The target is type II secretion system protein I from Serratia marcescens, or a domain of it: MRSLSAIEAKTVALWVADNQLTLLQLDPRPPTLAWHSGTTVMAGETWHWRYRGRETSDAGMRAIAIEVRRDPQDRNALVEMLTYRALP

The starting binder is a nanobody: QVQLQESGGGLVQAGGSLRLSCVASGRTSSNTLNVWFRQAPGKERKFVAAIGRMLISYAESVKGRFTISRDNAKNTVHLQMNSLKPEDTAVYYCHSRDYDTQEFYWGKGTQVTVSS

Backbone model:
Amino acid sequence: MRSLSAIEAKTVALWVADNQLTLLQLDPRPPTLAWHSGTTVMAGETWHWRYRGRETSDAGMRAIAIEVRRDPQDRNALVEMLTYRALP
Amino acid sequence: QVQLQESGGGLVQAGGSLRLSCVASGRTSSNTLNVWFRQAPGKERKFVAAIGRMLISYAESVKGRFTISRDNAKNTVHLQMNSLKPEDTAVYYCHSRDYDTQEFYWGKGTQVTVSS
Repeated sequence: MRSLSAIEAKTVALWVADNQLTLLQLDPRPPTLAWHSGTTVMAGETWHWRYRGRETSDAGMRAIAIEVRRDPQDRNALVEMLTYRALP
Repeated sequence: QVQLQESGGGLVQAGGSLRLSCVASGRTSSNTLNVWFRQAPGKERKFVAAIGRMLISYAESVKGRFTISRDNAKNTVHLQMNSLKPEDTAVYYCHSRDYDTQEFYWGKGTQVTVSS
């Protein structure tokens, strides 16, 4: 059994987040305002991600919030970020 | 198979600016996640900034002062560091992960020293 260093964990979590955002960009439907959760196996561990749409002051734009955790019970995500996409 | 080389470090006074570059050579790919880390003497290596396919992310301590960018034509990632502070003093390392092969690479680092 191997444990990831903090650097490795951060790097893999960033990779997981970027991959999920890429998949969301390919979906023509913007994410809803509800949290959507899932897992990805990477570097021998299970990573817990969730994302949701968030309203912005621009009705033509939706924010996407994404979080990635190694332990789903952690209060703080290893990655927490916001990106944006245009609404149809 | 890929080598990463950082450059652009040096000695600079507080409030100054530096621009770091990380050049990839060998069997390079543009389909990568690229990350800058830094390590102060006696401290753990810490995240600074990342750029991926869709992601740009910064450590809270550098937001608004540092900007990461990528020039795929030159296989180069940059870190523009403005409003430098003595606490930014560290060796800065670039790191790259290839989305297709899942291989990862580290550069040897470049020293940044910010004097008061």

Residues are numbered sequentially along each chain, not by an antibody scheme. The site is mostly a helical face of the target, running from Ile7 past Thr11, Leu14, Trp15 and Asp18 to Gln25, with strand residues Met42 and Met81 nearby. The nanobody meets it with all three CDR loops and part of its framework. Every structure and every shift in binding described here comes from computation, not measurement.

What's the verdict on Y99P, in CDR3?

Result: Favourable, with better predicted binding. The binder's Tyr99 lies against target Trp15 and hydrogen bonds to Asp18, while proline keeps only the Trp15 contact. Elsewhere, binder Arg53 loses its salt bridge to Asp18, but binder His95 gains a hydrogen bond to target Thr11, and binder Phe104 reaches target Val12. Proline may stiffen the loop into a better-fitting shape. This variant becomes the incumbent, the design on which further changes are made.

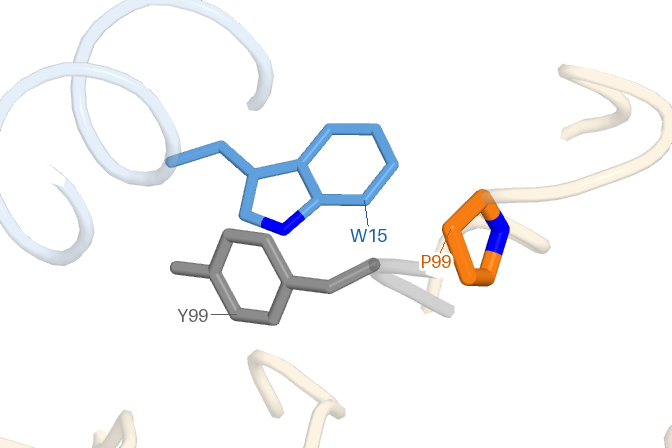
Y99P beside target Trp15, with the old binder laid onto the new pose, the old side chain gray, the new one orange and the target's residues blue. Each close-up shows one of several predicted models, with close polar atoms joined by dashes; the text goes by what most predictions agree on, which may be fewer bonds.

Does L55H, in CDR2, do anything to binding at all?

Result: Yes, it is predicted to weaken it greatly. The binder's Leu55 nestles among target Leu14, Ala17, Asp18 and Met81. With histidine, no reliable bound arrangement emerges, perhaps because a polar ring suits this largely greasy patch poorly. Leucine stays.

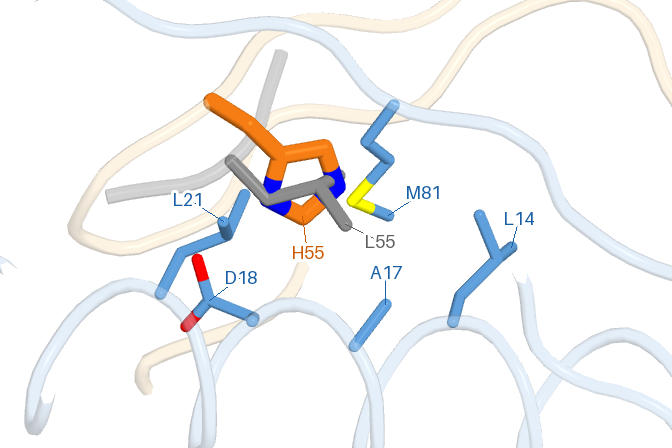
L55H with target Leu14, Ala17, Asp18, Leu21 and Met81.

Is binding preserved, improved or reduced following I56H, also in CDR2?

Result: Preserved, by prediction. Both side chains only graze target Met81, so the position probably contributes little. The incumbent keeps isoleucine.

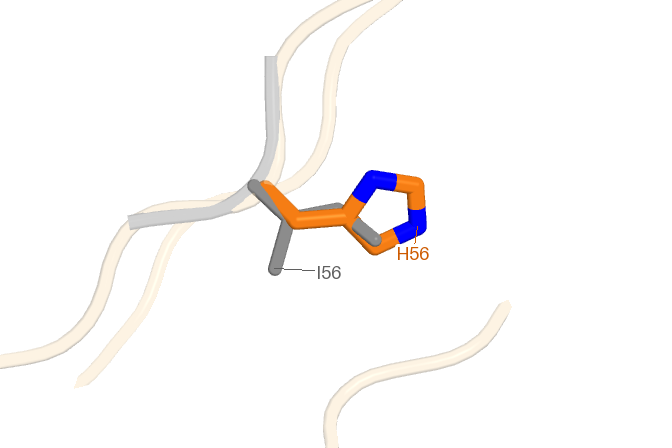
I56H, with no target residue near enough to draw.

With P99Q in CDR3, would the binder hold the target more firmly?

Result: No, the expected hold is far weaker. The binder's Pro99 rests on target Trp15, whereas the glutamine variant cannot be placed with confidence. Tyrosine and proline both offer Trp15 a ring, which a flexible polar chain may be unable to replace. Proline remains.

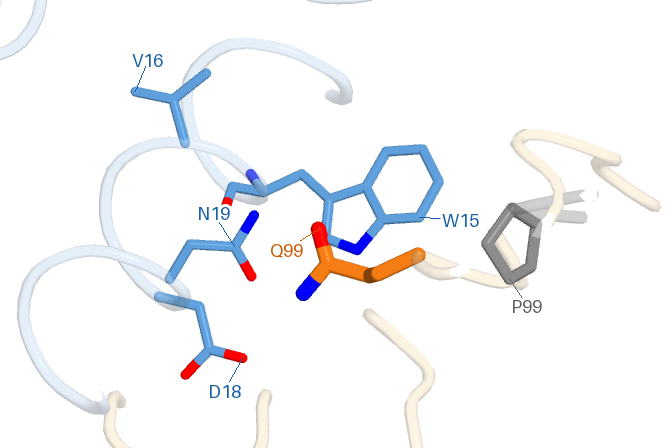
P99Q laid onto the earlier design's pose, with target Trp15, Val16, Asp18 and Asn19.

Is the CDR2 variant L55V an improvement or a regression over the incumbent?

Result: A regression in predicted binding. Valine keeps the contacts with target Ala17, Asp18 and Met81, including the backbone hydrogen bond to Asp18, but loses Leu14. Being hydrophobic seems insufficient without leucine's reach, and the change is dropped.

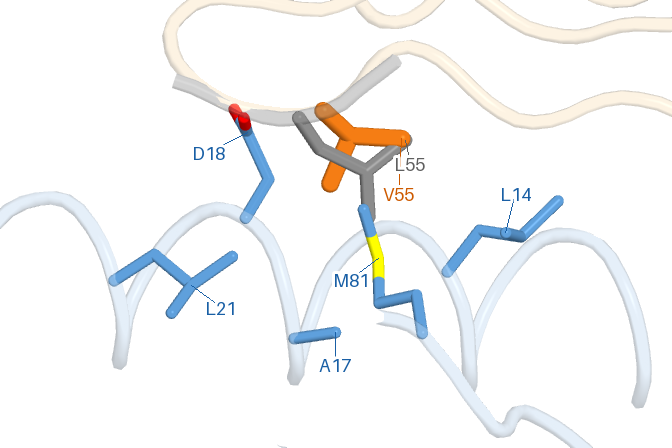
L55V with target Leu14, Ala17, Asp18, Leu21 and Met81.

After H95Y, in CDR3, does the binder attach better than before?

Result: No, it is modelled to attach less well. Either ring touches and hydrogen bonds to target Thr11. Binder Phe37 gains a contact with Thr11, while binder Phe104 loses target Val12. The larger ring may disturb its neighbours, though this trade does not clearly explain the decline. Histidine stays.

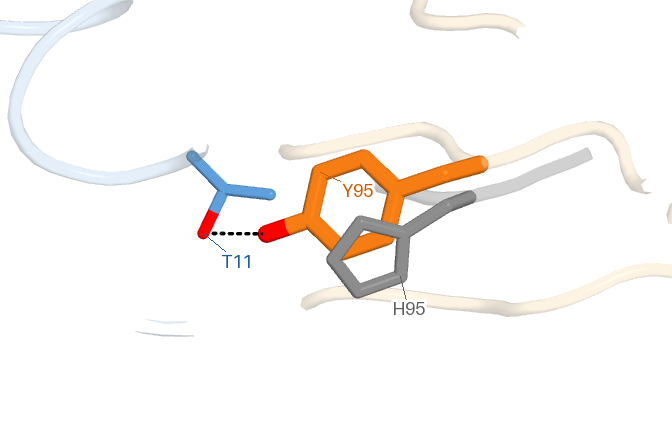
H95Y beside target Thr11.

What's the verdict on A50F, in CDR2?

Result: Strongly unfavourable, with much weaker predicted binding. Phenylalanine touches target Leu14 as alanine does, but binder Leu33 and Leu55 both lose that residue, and binder His95 loses its hydrogen bond to target Thr11. The bulky ring appears to crowd out existing packing, and new contacts with target Leu21 and Met81 do not compensate. Alanine is kept.

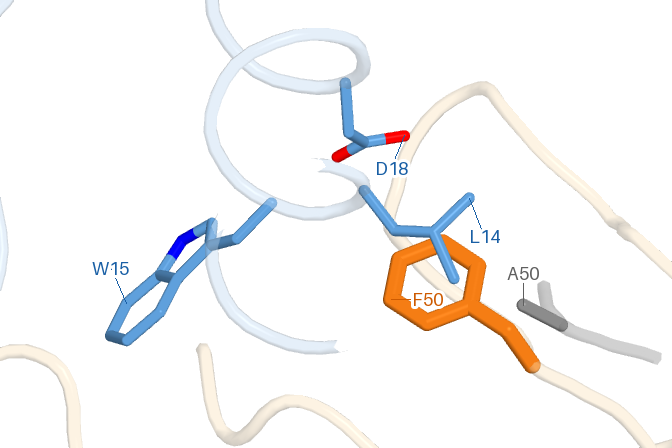
A50F with target Leu14, Trp15 and Asp18.

Does M54S, in CDR2, do anything to binding?

Result: Yes, it is predicted to strengthen it. Methionine lies along target Leu21, Thr22 and Gln25. Serine gives up Gln25, keeps the other contacts and the backbone hydrogen bond to target Asp18, and adds a hydrogen bond to Thr22. This more polar end of the site may reward a hydrogen-bonding partner. The variant becomes the incumbent.

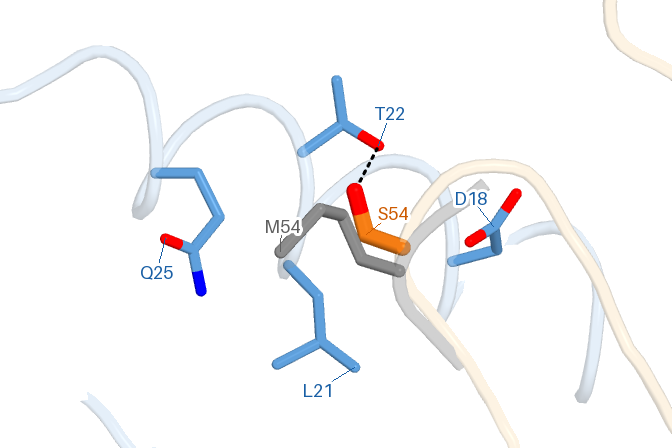
M54S with target Asp18, Leu21, Thr22 and Gln25.

Is binding preserved, improved or reduced following S57W, in CDR2?

Result: Reduced, by prediction. Serine only skims target Leu14 and Met81, while tryptophan spreads over both, plus Lys10, Val79 and Glu80. The added contacts do not explain the loss, although covering charged residues may cost them favourable interactions with water. Serine stays.

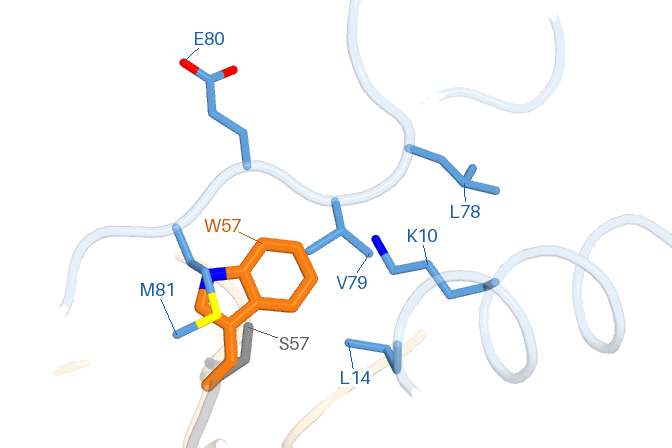
S57W with target Lys10, Leu14 and Leu78 through Met81.

With V35N in CDR1, would the binder grip the target more firmly?

Result: No, the expected grip is much looser. The binder's Val35 sits against target Leu14, and the asparagine variant yields no trustworthy complex. An amide in this hydrophobic spot would probably lack hydrogen-bonding partners. Valine is retained.

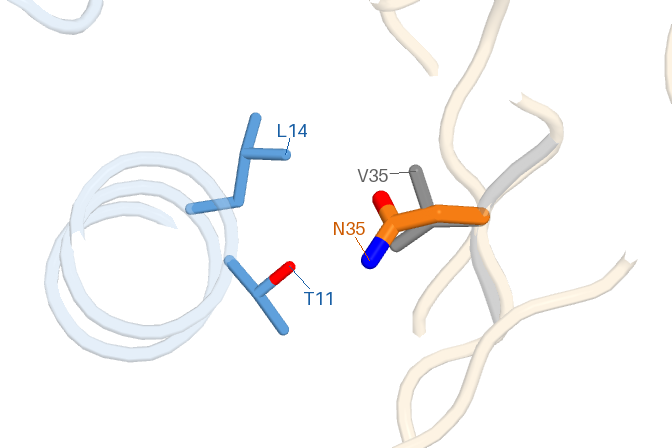
V35N laid onto the earlier design's pose, with target Thr11 and Leu14.

Is the CDR3 variant R97F an improvement or a regression?

Result: A large improvement in predicted binding. In the incumbent, Arg97 touches target Val12, whereas phenylalanine gathers Thr11, Val12, Trp15 and Met42 around it. Binder Pro99 and Gln102 also reach Met42, and binder Asn31 gains a backbone hydrogen bond to Trp15. Binder Val35 and Arg53 lose contact with target Leu14 and Thr22, respectively. An aromatic ring plausibly suits this mostly nonpolar patch better than a charge does. The change is carried forward.

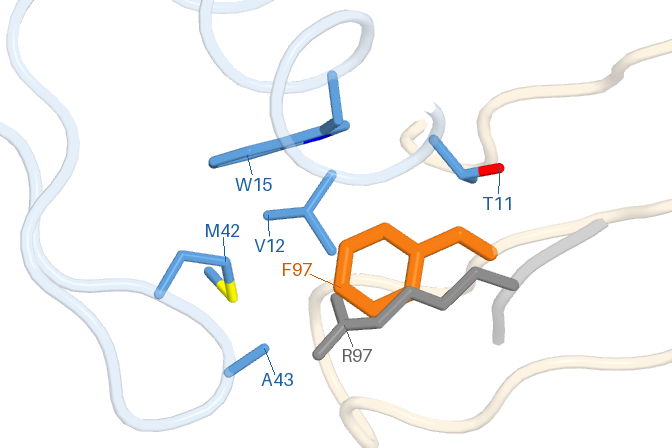
R97F with target Thr11, Val12, Trp15, Met42 and Ala43.

After L33K, in CDR1, does the binder attach better?

Result: No, it is computed to attach far less well. Leucine covers target Thr11, Leu14 and Trp15, and lysine trades Thr11 for Asp18 without forming a salt bridge. The likely cost is burying a charge beside Leu14 and Trp15. The incumbent stands.

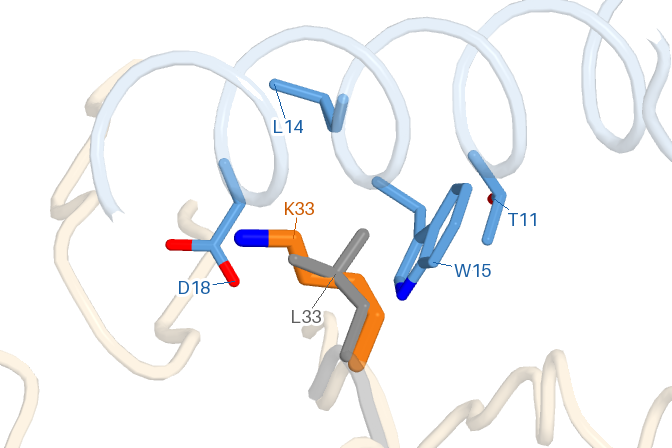
L33K with target Thr11, Leu14, Trp15 and Asp18.

What's the verdict on S54K, in CDR2?

Result: Neutral, with predicted binding about unchanged. In the present incumbent, Ser54 hydrogen bonds to both Thr22 and Gln25 of the target. Lysine loses the bond to Thr22 but keeps the one to Gln25, along with the backbone bond to target Asp18. Small size therefore seems unnecessary here. Serine remains.

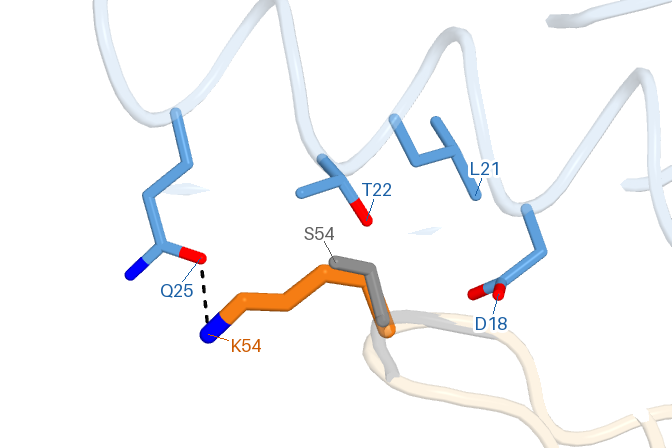
S54K with target Asp18, Leu21, Thr22 and Gln25.

Does G52P, in CDR2, affect binding at all?

Result: Yes, it is predicted to weaken it sharply. Glycine scarcely meets target Asp18, and proline presses against it. Binder Leu55 gains some packing, but binder Asn31 loses its backbone bond to target Trp15, and binder Ser54 loses its packing against target Thr22 and its bond to Gln25. Proline may forbid a backbone shape that this loop needs. Glycine stays.

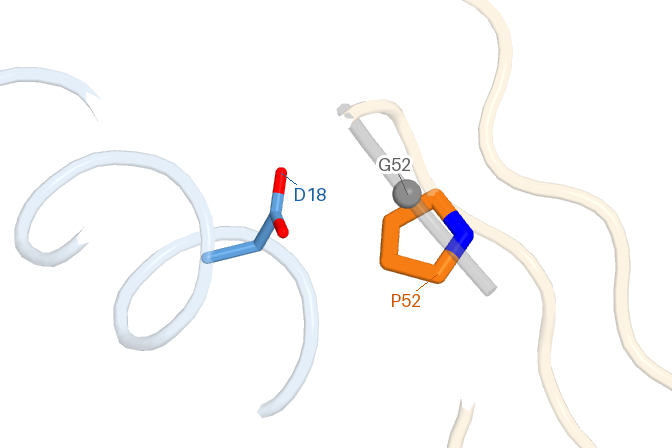
G52P beside target Asp18.

Is binding preserved, improved or reduced following F104N, in CDR3?

Result: Reduced, as modelled. The binder's Phe104 spans target Leu4, Glu8, Thr11 and Val12, while asparagine reaches only Glu8. Binder Trp106 gains a hydrogen bond to Glu8, and CDR3 picks up target Ala43, but these apparently cannot replace the ring's broad coverage. Phenylalanine is kept.

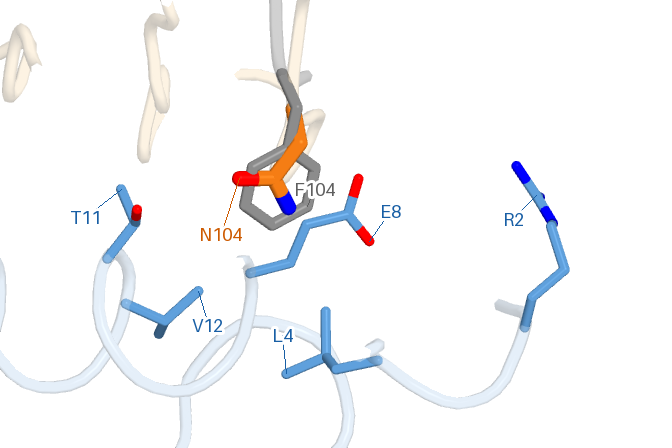
F104N with target Arg2, Leu4, Glu8, Thr11 and Val12.

With S54D in CDR2, would the binder hold on more firmly?

Result: No, the expected hold is about as firm as before. Aspartate keeps the hydrogen bond to target Thr22 and the backbone bond to Asp18, but loses the bond to Gln25. It also brings a like charge near Asp18, seemingly at little net cost. The incumbent is unchanged.

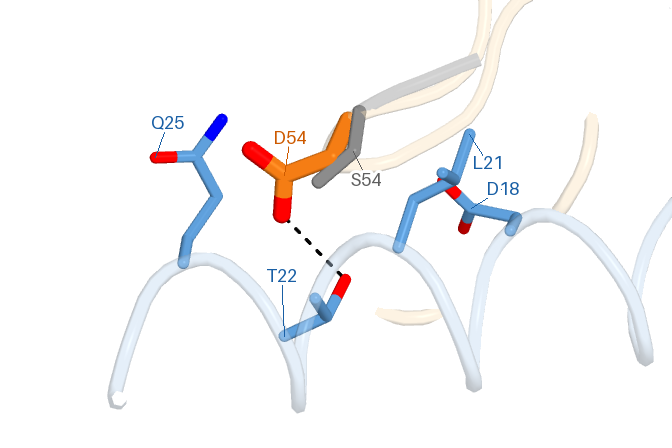
S54D with target Asp18, Leu21, Thr22 and Gln25.

The best design overall is Y99P+M54S+R97F, which has a confidently modelled interface and is predicted to bind far better than the start: QVQLQESGGGLVQAGGSLRLSCVASGRTSSNTLNVWFRQAPGKERKFVAAIGRSLISYAESVKGRFTISRDNAKNTVHLQMNSLKPEDTAVYYCHSFDPDTQEFYWGKGTQVTVSS

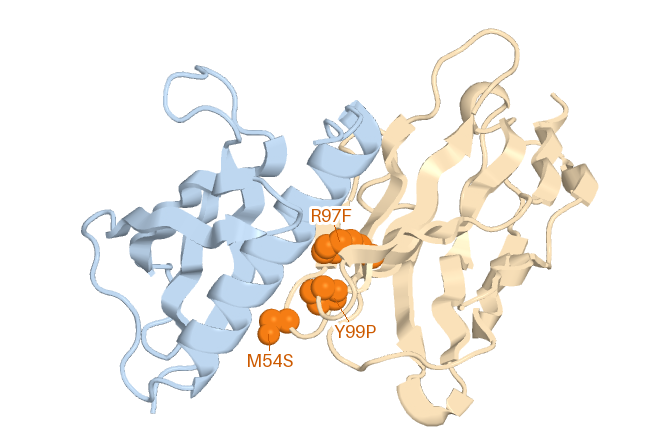
The whole final complex, with the target pale blue, the binder pale orange and the side chains that differ from the start as orange spheres.

So what does this target want from a binder? The predictions favour a closely fitted hydrophobic surface along its helix. Around target Leu14, that means binder Leu33 and Leu55, a small Ala50 and a nonpolar Val35. Around target Thr11, Val12, Trp15 and Met42, it means rings: binder Phe97, Pro99 and Phe104, with His95 supplying a hydrogen bond. Framework residues Phe37, Arg45 and Trp106 cover target Ile7, though no variant tests them.

Farther along, the predictions favour CDR2 backbone hydrogen bonds to target Asp18, with glycine kept at binder position 52. Binder position 54 does well with a polar side chain that can bond to target Thr22 or Gln25, and serine, lysine and aspartate serve about equally.

They disfavour polar or charged replacements at binder positions 33, 35, 55 and 104, glutamine at 99, a shorter side chain at 55, extra bulk at 50, 57 or 95, and proline at 52. A larger contact surface appears to help only where the side chain's chemistry matches the patch and its neighbours still have room.